# Mutating an antibody Fv against a DUF6434 protein

The target is a DUF6434 domain-containing protein from Pseudomonadota.

Target sequence: MAFDWHSDPLTRGTPVTPSYKNTQNVRRFMREQCGPTFKFNRPFMAWILNGVPKTMGDVVDEWQRREVTLP

Starting Fv, numbered sequentially along each chain: VH: QVQLQQSRAELARPGASVKMSCKASGYLFAVGNIQWVKQRPGQALEWIGYIRPLIGKTKNNQKFKDKATLTADKSSSTAYMQLSSLTSDDSAVYYCAREFSSRAYWGQGTTLTVSS VL: DIVLTQSPAILSVTPGDSVSLSCRASQSANYDLHWYQQRSHESPRLLITYISILASGIPSRFSGNGSGTDFTLNINSVETEDFGMYFCQQSGQVPYTFGGGTKLEIK

Predicted structure:
């Protein structure tokens, strides 16, 4: 049974797989975790699928790292 | 290297409040969650809650809603837990912990003894 | 709340034995099931995260598997340093919960 990125519940444990899609469901999860100013951008979306993050928790943590280390 | 250094053991009387600290070093404090866990002797661990230091948002176990208050100070890289209206049931070791991807870092624990 | 039930409560083995520890959830914990070791007078130590991901610095004799409600921690060829308590923990639903533990002891 395939994971539905549009409607299935997201947790920090949700695996990042090649089926990942940048959906409103994912945006809601990221805003809840990272705050209302969260926005995707192209470099971040590319990073999500580059094989480094294993779970959505990794994605949350990396966004937070980038936010606190902005130039 | 990541470390969580917890404040020293506390001795308190029933009805008092105590505030424990968990000072983080070796990573960006704002990233991830700081969890708090209670362990009474010979018993299972109990999850108290967590704080997300970046946004100050908390999630609490309803069991501890009126007992524990979680805060964080990003400027000092320190998380705090205040326990109020202490009773002997609050006597335990309290841990702070940080989960980051495939790693978890635990403080050494703070022992609280509540005695009349 | 998700109740985690660990079995057996006590597991007596000789070093070199291979063992499996069980954790059963009262409802699905999704992928958010973790395993900790706790030796006497020490803080918990993460072994396995998200069912099967080996934590950093943990020997490969530890592995995890399972899905949904039934989870297993495997220890291949138990070493003397492995004796102690083992807990499962779920973080798929607030409140996070822990199992009651399995004591791994020398026979």
């Amino acid at each position: 049974m395939a994971f539905d990125w549009h409607s299935d519940p997201l947790t920090r444990g949700t695996p990042v797989t090649p089926s990942y899609k940048n959906t409103q469901n994912v945006r809601r999860f990221m805003r809840e975790q990272c705050g209302p100013t969260f926005k995707f951008n192209r470099p971040f979306m590319a990073w999500i699928l580059n094989g480094v993050p294993k779970t959505m928790g990794d994605v949350v943590d990396e966004w937070q790292r980038r936010e606190v280390t902005l130039p | 290297q990541v470390q969580l250094q917890q404040s020293r053991a506390e001795l308190a009387r029933p009805g008092a409040s105590v505030k424990m600290s968990c000072k983080a070093s070796g990573y960006l404090f704002a990233v991830g969650n700081i969890q708090w866990v209670k362990q009474r002797p010979g018993q299972a661990l109990e999850w108290i809650g967590y704080i997300r230091p970046l946004i100050g948002k908390t999630k609490n176990n309803q069991k501890f809603k009126d007992k524990a208050t979680l805060t964080a100070d990003k400027s000092s890289s320190t998380a705090y837990m205040q326990l109020s209206s202490l009773t002997s049931d609050d006597s335990a070791v309290y841990y702070c912990a940080r989960e980051f991807s495939s790693r978890a870092y635990w403080g050494q624990g703070t022992t609280l003894t509540v005695s009349s | 709340d998700i109740v985690l039930t660990q079995s057996p409560a006590i597991l007596s083995v000789t070093p070199g034995d291979s063992v499996s520890l069980s954790c059963r959830a009262s409802q699905s914990a999704n992928y958010d099931l973790h395993w900790y070791q706790q030796r006497s007078h020490e803080s918990p130590r993460l072994l396995i995260t998200y069912i099967s991901i080996l934590a950093s610095g943990i020997p490969s004799r530890f592995s995890g598997n399972g899905s949904g409600t039934d989870f297993t921690l495997n220890i291949n060829s138990v070493e003397t340093e492995d004796f102690g308590m083992y807990f499962c923990q779920q973080s798929g639903q607030v409140p996070y919960t822990f199992g009651g533990g399995t004591k791994l002891e020398i026979k």

Every structure and binding outcome here is computed rather than measured.

## CDR-H1 and CDR-L2

Q: What is your best estimate: does heavy-chain G32S strengthen, weaken or preserve binding?

A: It preserves binding, by this estimate. In the parent, here the starting design, this CDR-H1 glycine hydrogen-bonds through its backbone to target Q64. Serine makes no lasting contact, and heavy-chain V31 loses its packing against target D61. The contacts do not explain why these losses are tolerated. The parent keeps glycine.

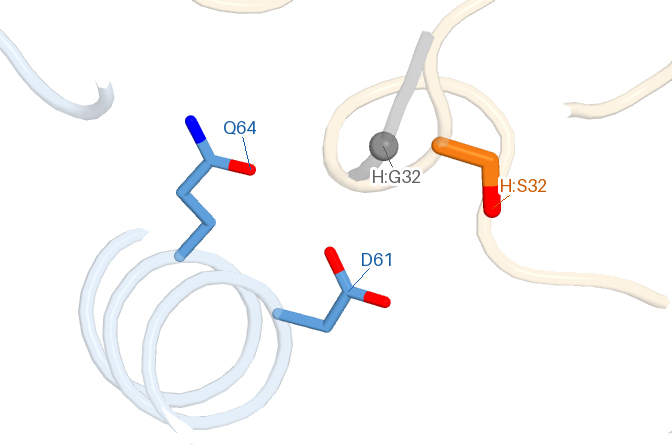
Heavy-chain G32S near target D61 and Q64, with the old side chain gray, the new one orange and target residues blue. Here and below, any dashes link polar atoms that lie close in one sampled model; some don't hold up in repeat predictions, and the text doesn't count them.

Q: Where does the light-chain I53L mutant land relative to the parent?

A: On par, as modelled. The CDR-L2 isoleucine only grazes target K54, and leucine has no consistent contact, so little seems to be at stake in this swap. Isoleucine stays.

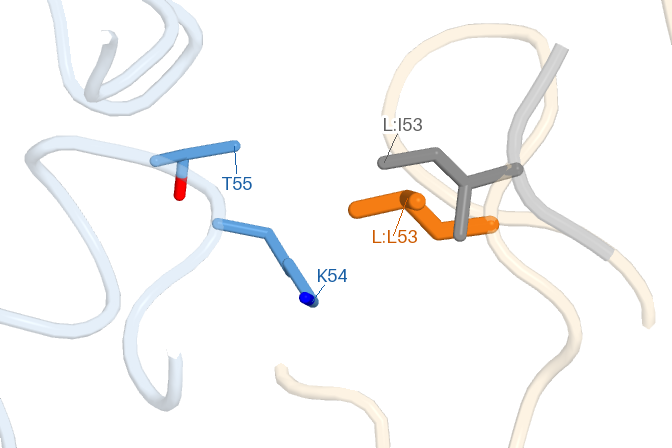
Light-chain I53L near target K54 and T55.

Q: Weaker or stronger: the binder with heavy-chain A30F?

A: Neither, the prediction says. Alanine in CDR-H1 brushes target Q64 and V68, while the much larger phenylalanine merely brushes V68. The ring apparently finds little surface to bury, and it is not adopted.

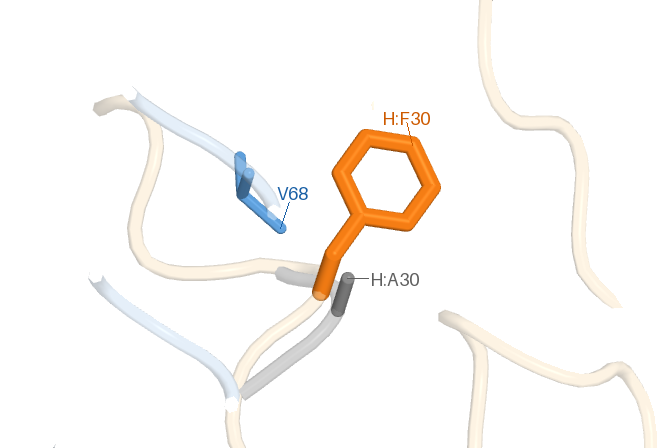
Heavy-chain A30F near target V68.

Q: Can you tell me whether light-chain Y50E improves or worsens binding?

A: It greatly worsens predicted binding. The CDR-L2 tyrosine lies against target loop residues R12, G13 and T55. The mutant cannot be placed reliably on the target, so its contacts are unknown. Glutamate might seem a natural partner for arginine, but its charge probably cannot replace the ring's broad packing surface. Tyrosine stays.

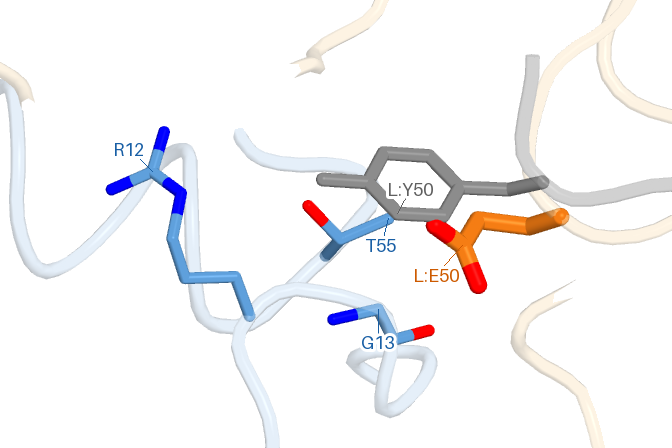
Light-chain Y50E with target R12, G13 and T55.

## CDR-H3

Q: What does heavy-chain S101D do to the interaction with the target?

A: Nothing notable; the modelled interaction holds. Serine hydrogen-bonds to target D58, on an acidic helical stretch. Aspartate gives up that bond and brings a negative charge close to target D61. Meanwhile, light-chain Y50 gains a hydrogen bond to target R12, which may offset the cost. The parent is unchanged.

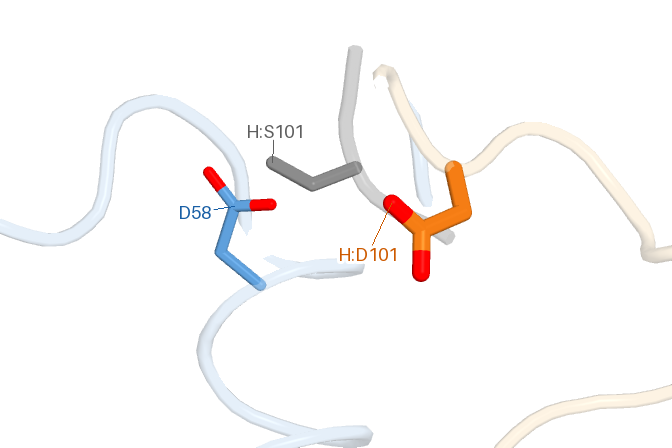
Heavy-chain S101D near target D58.

Q: Would you estimate that heavy-chain S101Y strengthens, weakens or preserves binding?

A: It strengthens binding, by this estimate. In place of serine's bond to target D58, tyrosine packs along target D58, D61 and E62, hydrogen-bonds to E62 and makes a backbone hydrogen bond to D61. A large, uncharged ring with a polar tip plausibly suits this acidic surface.

Packing also appears between heavy-chain V31 and target V68, heavy-chain F100 and target R65, and light-chain I53 and target K54. This mutant becomes the parent.

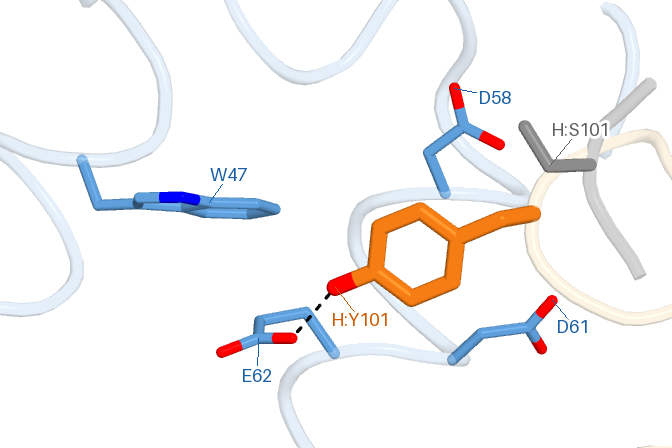
Heavy-chain S101Y with target W47, D58, D61 and E62.

## CDR-L1 and CDR-L3

Q: Where does light-chain D32H land relative to the new parent?

A: Far below it, in the prediction. The CDR-L1 aspartate hydrogen-bonds to target T11 and the backbone of target G13. With histidine, no dependable binding arrangement emerges. The bulkier ring probably cannot reproduce the way a compact carboxylate accepts hydrogen bonds from this loop. Aspartate stays.

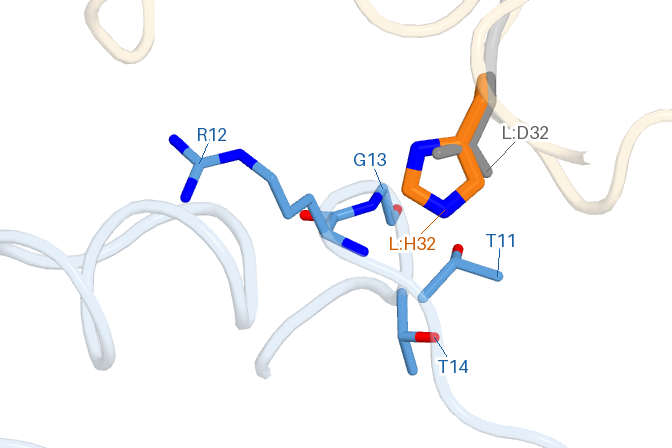
Light-chain D32H laid onto the parent's pose, with target T11, R12, G13 and T14.

Q: Is the binder with light-chain Q93Y weaker or stronger?

A: Stronger, as computed. The CDR-L3 glutamine has no settled contact, whereas tyrosine rests against target T11. Light-chain N30 also gains packing and a hydrogen bond with that threonine, and heavy-chain L28 gains packing against target R65. The ring may help seat the target loop against the light chain. The mutation joins heavy-chain S101Y in the parent.

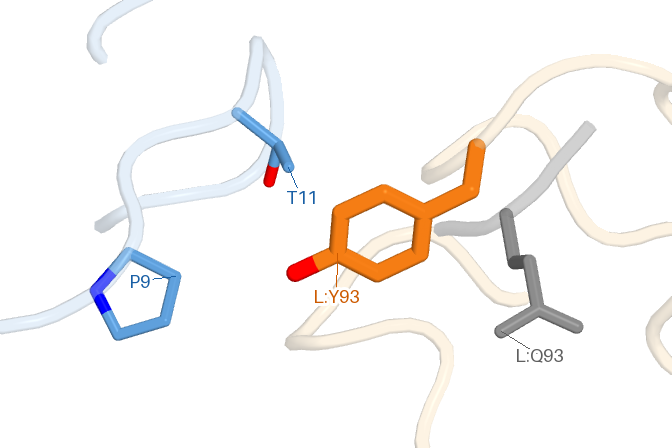
Light-chain Q93Y near target P9 and T11.

## CDR-H2 and CDR-H1

Q: Does heavy-chain L54F improve or worsen binding?

A: Neither; it looks neutral in the model. Leucine in CDR-H2 contacts target Q64 and V68. Phenylalanine keeps these and reaches target C34, W63 and E67, but heavy-chain R52 loses its packing against target Q33. The gains and loss may cancel, and leucine stays.

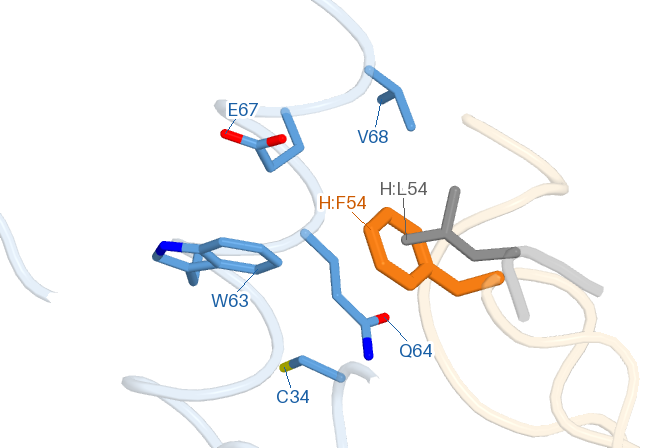
Heavy-chain L54F with target C34, W63, Q64, E67 and V68.

Q: How does heavy-chain L28F affect the interaction?

A: The interaction is expected to hold, with no notable change. The CDR-H1 leucine sits against target R65 and V68, and phenylalanine extends this to target T69. Leucine seems to supply enough hydrophobic surface for this helical patch already, and the parent retains it.

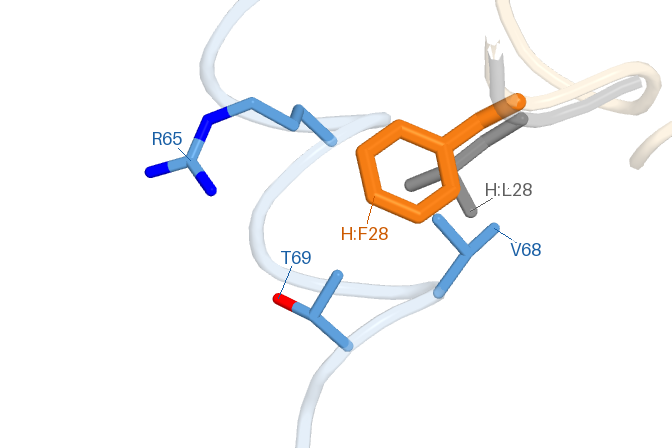
Heavy-chain L28F near target R65, V68 and T69.

## The light-chain loops and CDR-H3

Q: By your best estimate, does light-chain D32G strengthen, weaken or preserve binding?

A: It weakens binding sharply, by this estimate. Glycine loses aspartate's hydrogen bonds to target T11 and G13 and makes no stable contact of its own. Light-chain N30 also loses its bonds to target T11 and T14, and light-chain Y31 comes away from target T14. Since a larger and a smaller residue each fare badly, the carboxylate itself probably matters. It stays in the parent.

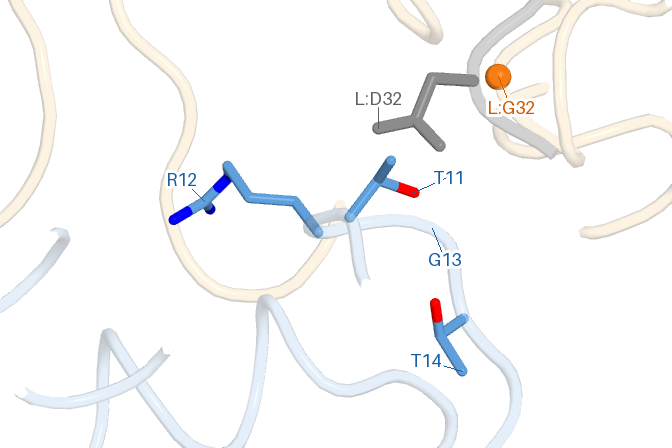
Light-chain D32G with target T11, R12, G13 and T14.

Q: Where does the heavy-chain Y101H mutant stand against the parent?

A: Below it, as modelled. Histidine keeps the packing along target D58, D61 and E62 and the backbone bond to D61, and adds contact with target W47, but it lacks the hydrogen bond to E62. Target R65 also trades contact with heavy-chain L28 for heavy-chain V31. The reach of tyrosine's hydroxyl may be the difference, as serine and aspartate also miss target E62. Tyrosine stays.

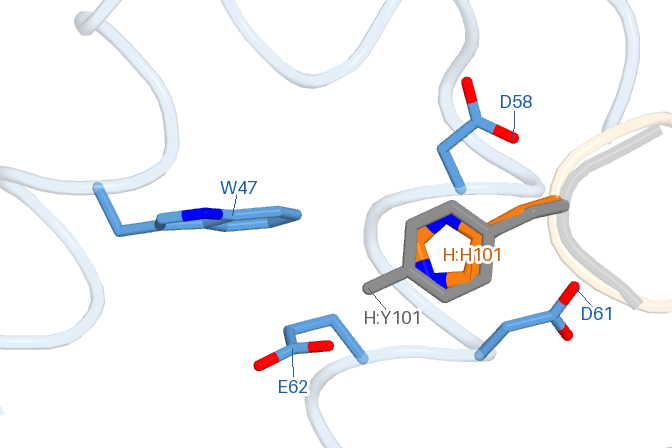
Heavy-chain Y101H with target W47, D58, D61 and E62.

Q: Weaker or stronger: the light-chain Y50V mutant?

A: Weaker, by prediction. Where tyrosine covers target R12, G13 and T55, valine reaches only G13. Light-chain N30 also loses its packing against target T11 and its hydrogen bonds to target T11 and T14. Together with the glutamate result, this suggests a need for a broad ring, which the parent keeps.

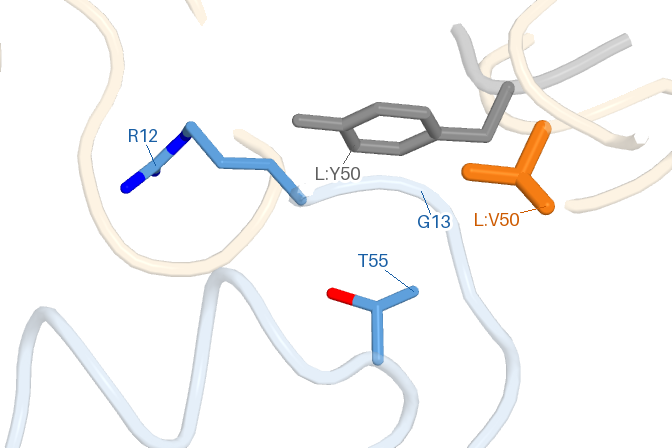
Light-chain Y50V with target R12, G13 and T55.

Q: Can you tell me whether heavy-chain S102R improves or worsens binding?

A: It improves predicted binding. The CDR-H3 serine only skims target T55 and D58. Arginine lies along target K54 and D58 and forms a salt bridge with D58, which seems to outweigh the nearby positive charge of K54. Heavy-chain Y27 gains packing against target T69, while light-chain Y31 loses its packing against target T14. The mutation is carried forward.

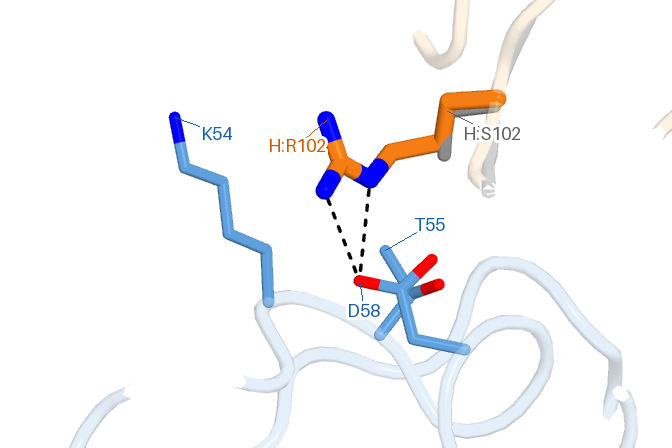
Heavy-chain S102R near target K54, T55 and D58.

Q: What does light-chain Y31Q do to the interaction with the target?

A: It loosens the computed interaction severely. The CDR-L1 tyrosine rests on target G13 and P15, and glycine and proline often make good partners for a flat ring. The mutant yields no trustworthy placement, so lost ring packing is a likely cause rather than a demonstrated one. Tyrosine stays.

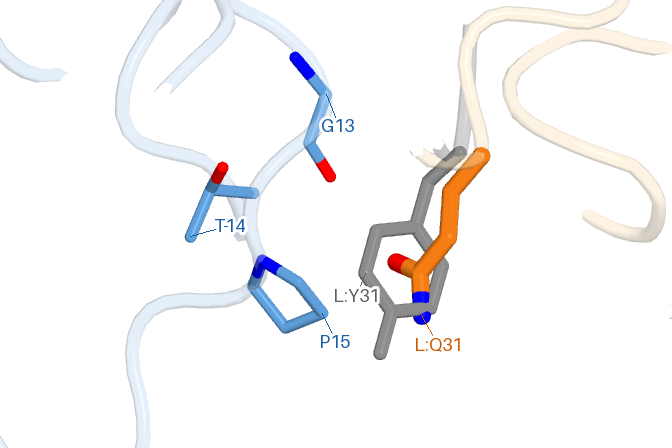
Light-chain Y31Q laid onto the parent's pose, with target G13, T14 and P15.

## The whole interface

Q: Which design comes out best?

A: The one combining heavy-chain S101Y and S102R with light-chain Q93Y. It is predicted to bind far better than the starting Fv, and its interface is modelled with confidence.

Its sequence: VH: QVQLQQSRAELARPGASVKMSCKASGYLFAVGNIQWVKQRPGQALEWIGYIRPLIGKTKNNQKFKDKATLTADKSSSTAYMQLSSLTSDDSAVYYCAREFYRRAYWGQGTTLTVSS VL: DIVLTQSPAILSVTPGDSVSLSCRASQSANYDLHWYQQRSHESPRLLITYISILASGIPSRFSGNGSGTDFTLNINSVETEDFGMYFCQQSGYVPYTFGGGTKLEIK

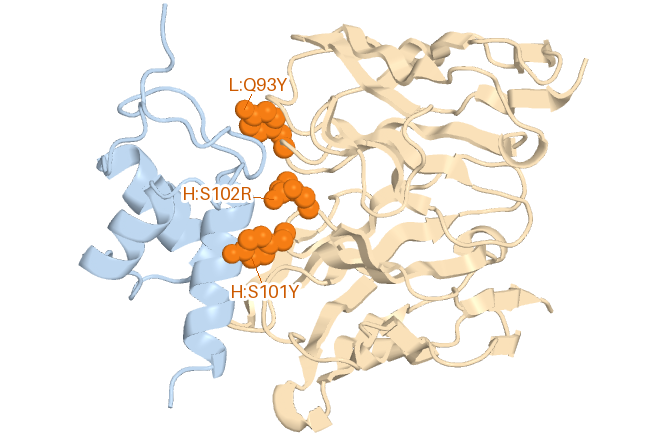
The final complex, with the target pale blue, the binder pale orange and the side chains that differ from the start as orange spheres.

Q: What does this target want from a binder?

A: At the target loop from T11 to P15, the predictions favor aromatic packing around a hydrogen-bonding center. That means tyrosines at light-chain 31, 50 and 93 and aspartate at light-chain 32, supported by light-chain N30. At the acidic target helix, they favor tyrosine at heavy-chain 101, reaching target E62, and arginine at heavy-chain 102, pairing with target D58.

Heavy-chain Y27, V31, I55 and F100 add packing, and heavy-chain R52 and E99 form salt bridges with target E32 and R12 respectively, though no mutant tests these positions.

Phenylalanine at heavy-chain 28, 30 or 54 brings no predicted gain, so more contact is not always better. The predictions argue against trading heavy-chain Y101 for histidine, and most strongly against replacing light-chain D32 or removing the rings of light-chain Y31 and Y50.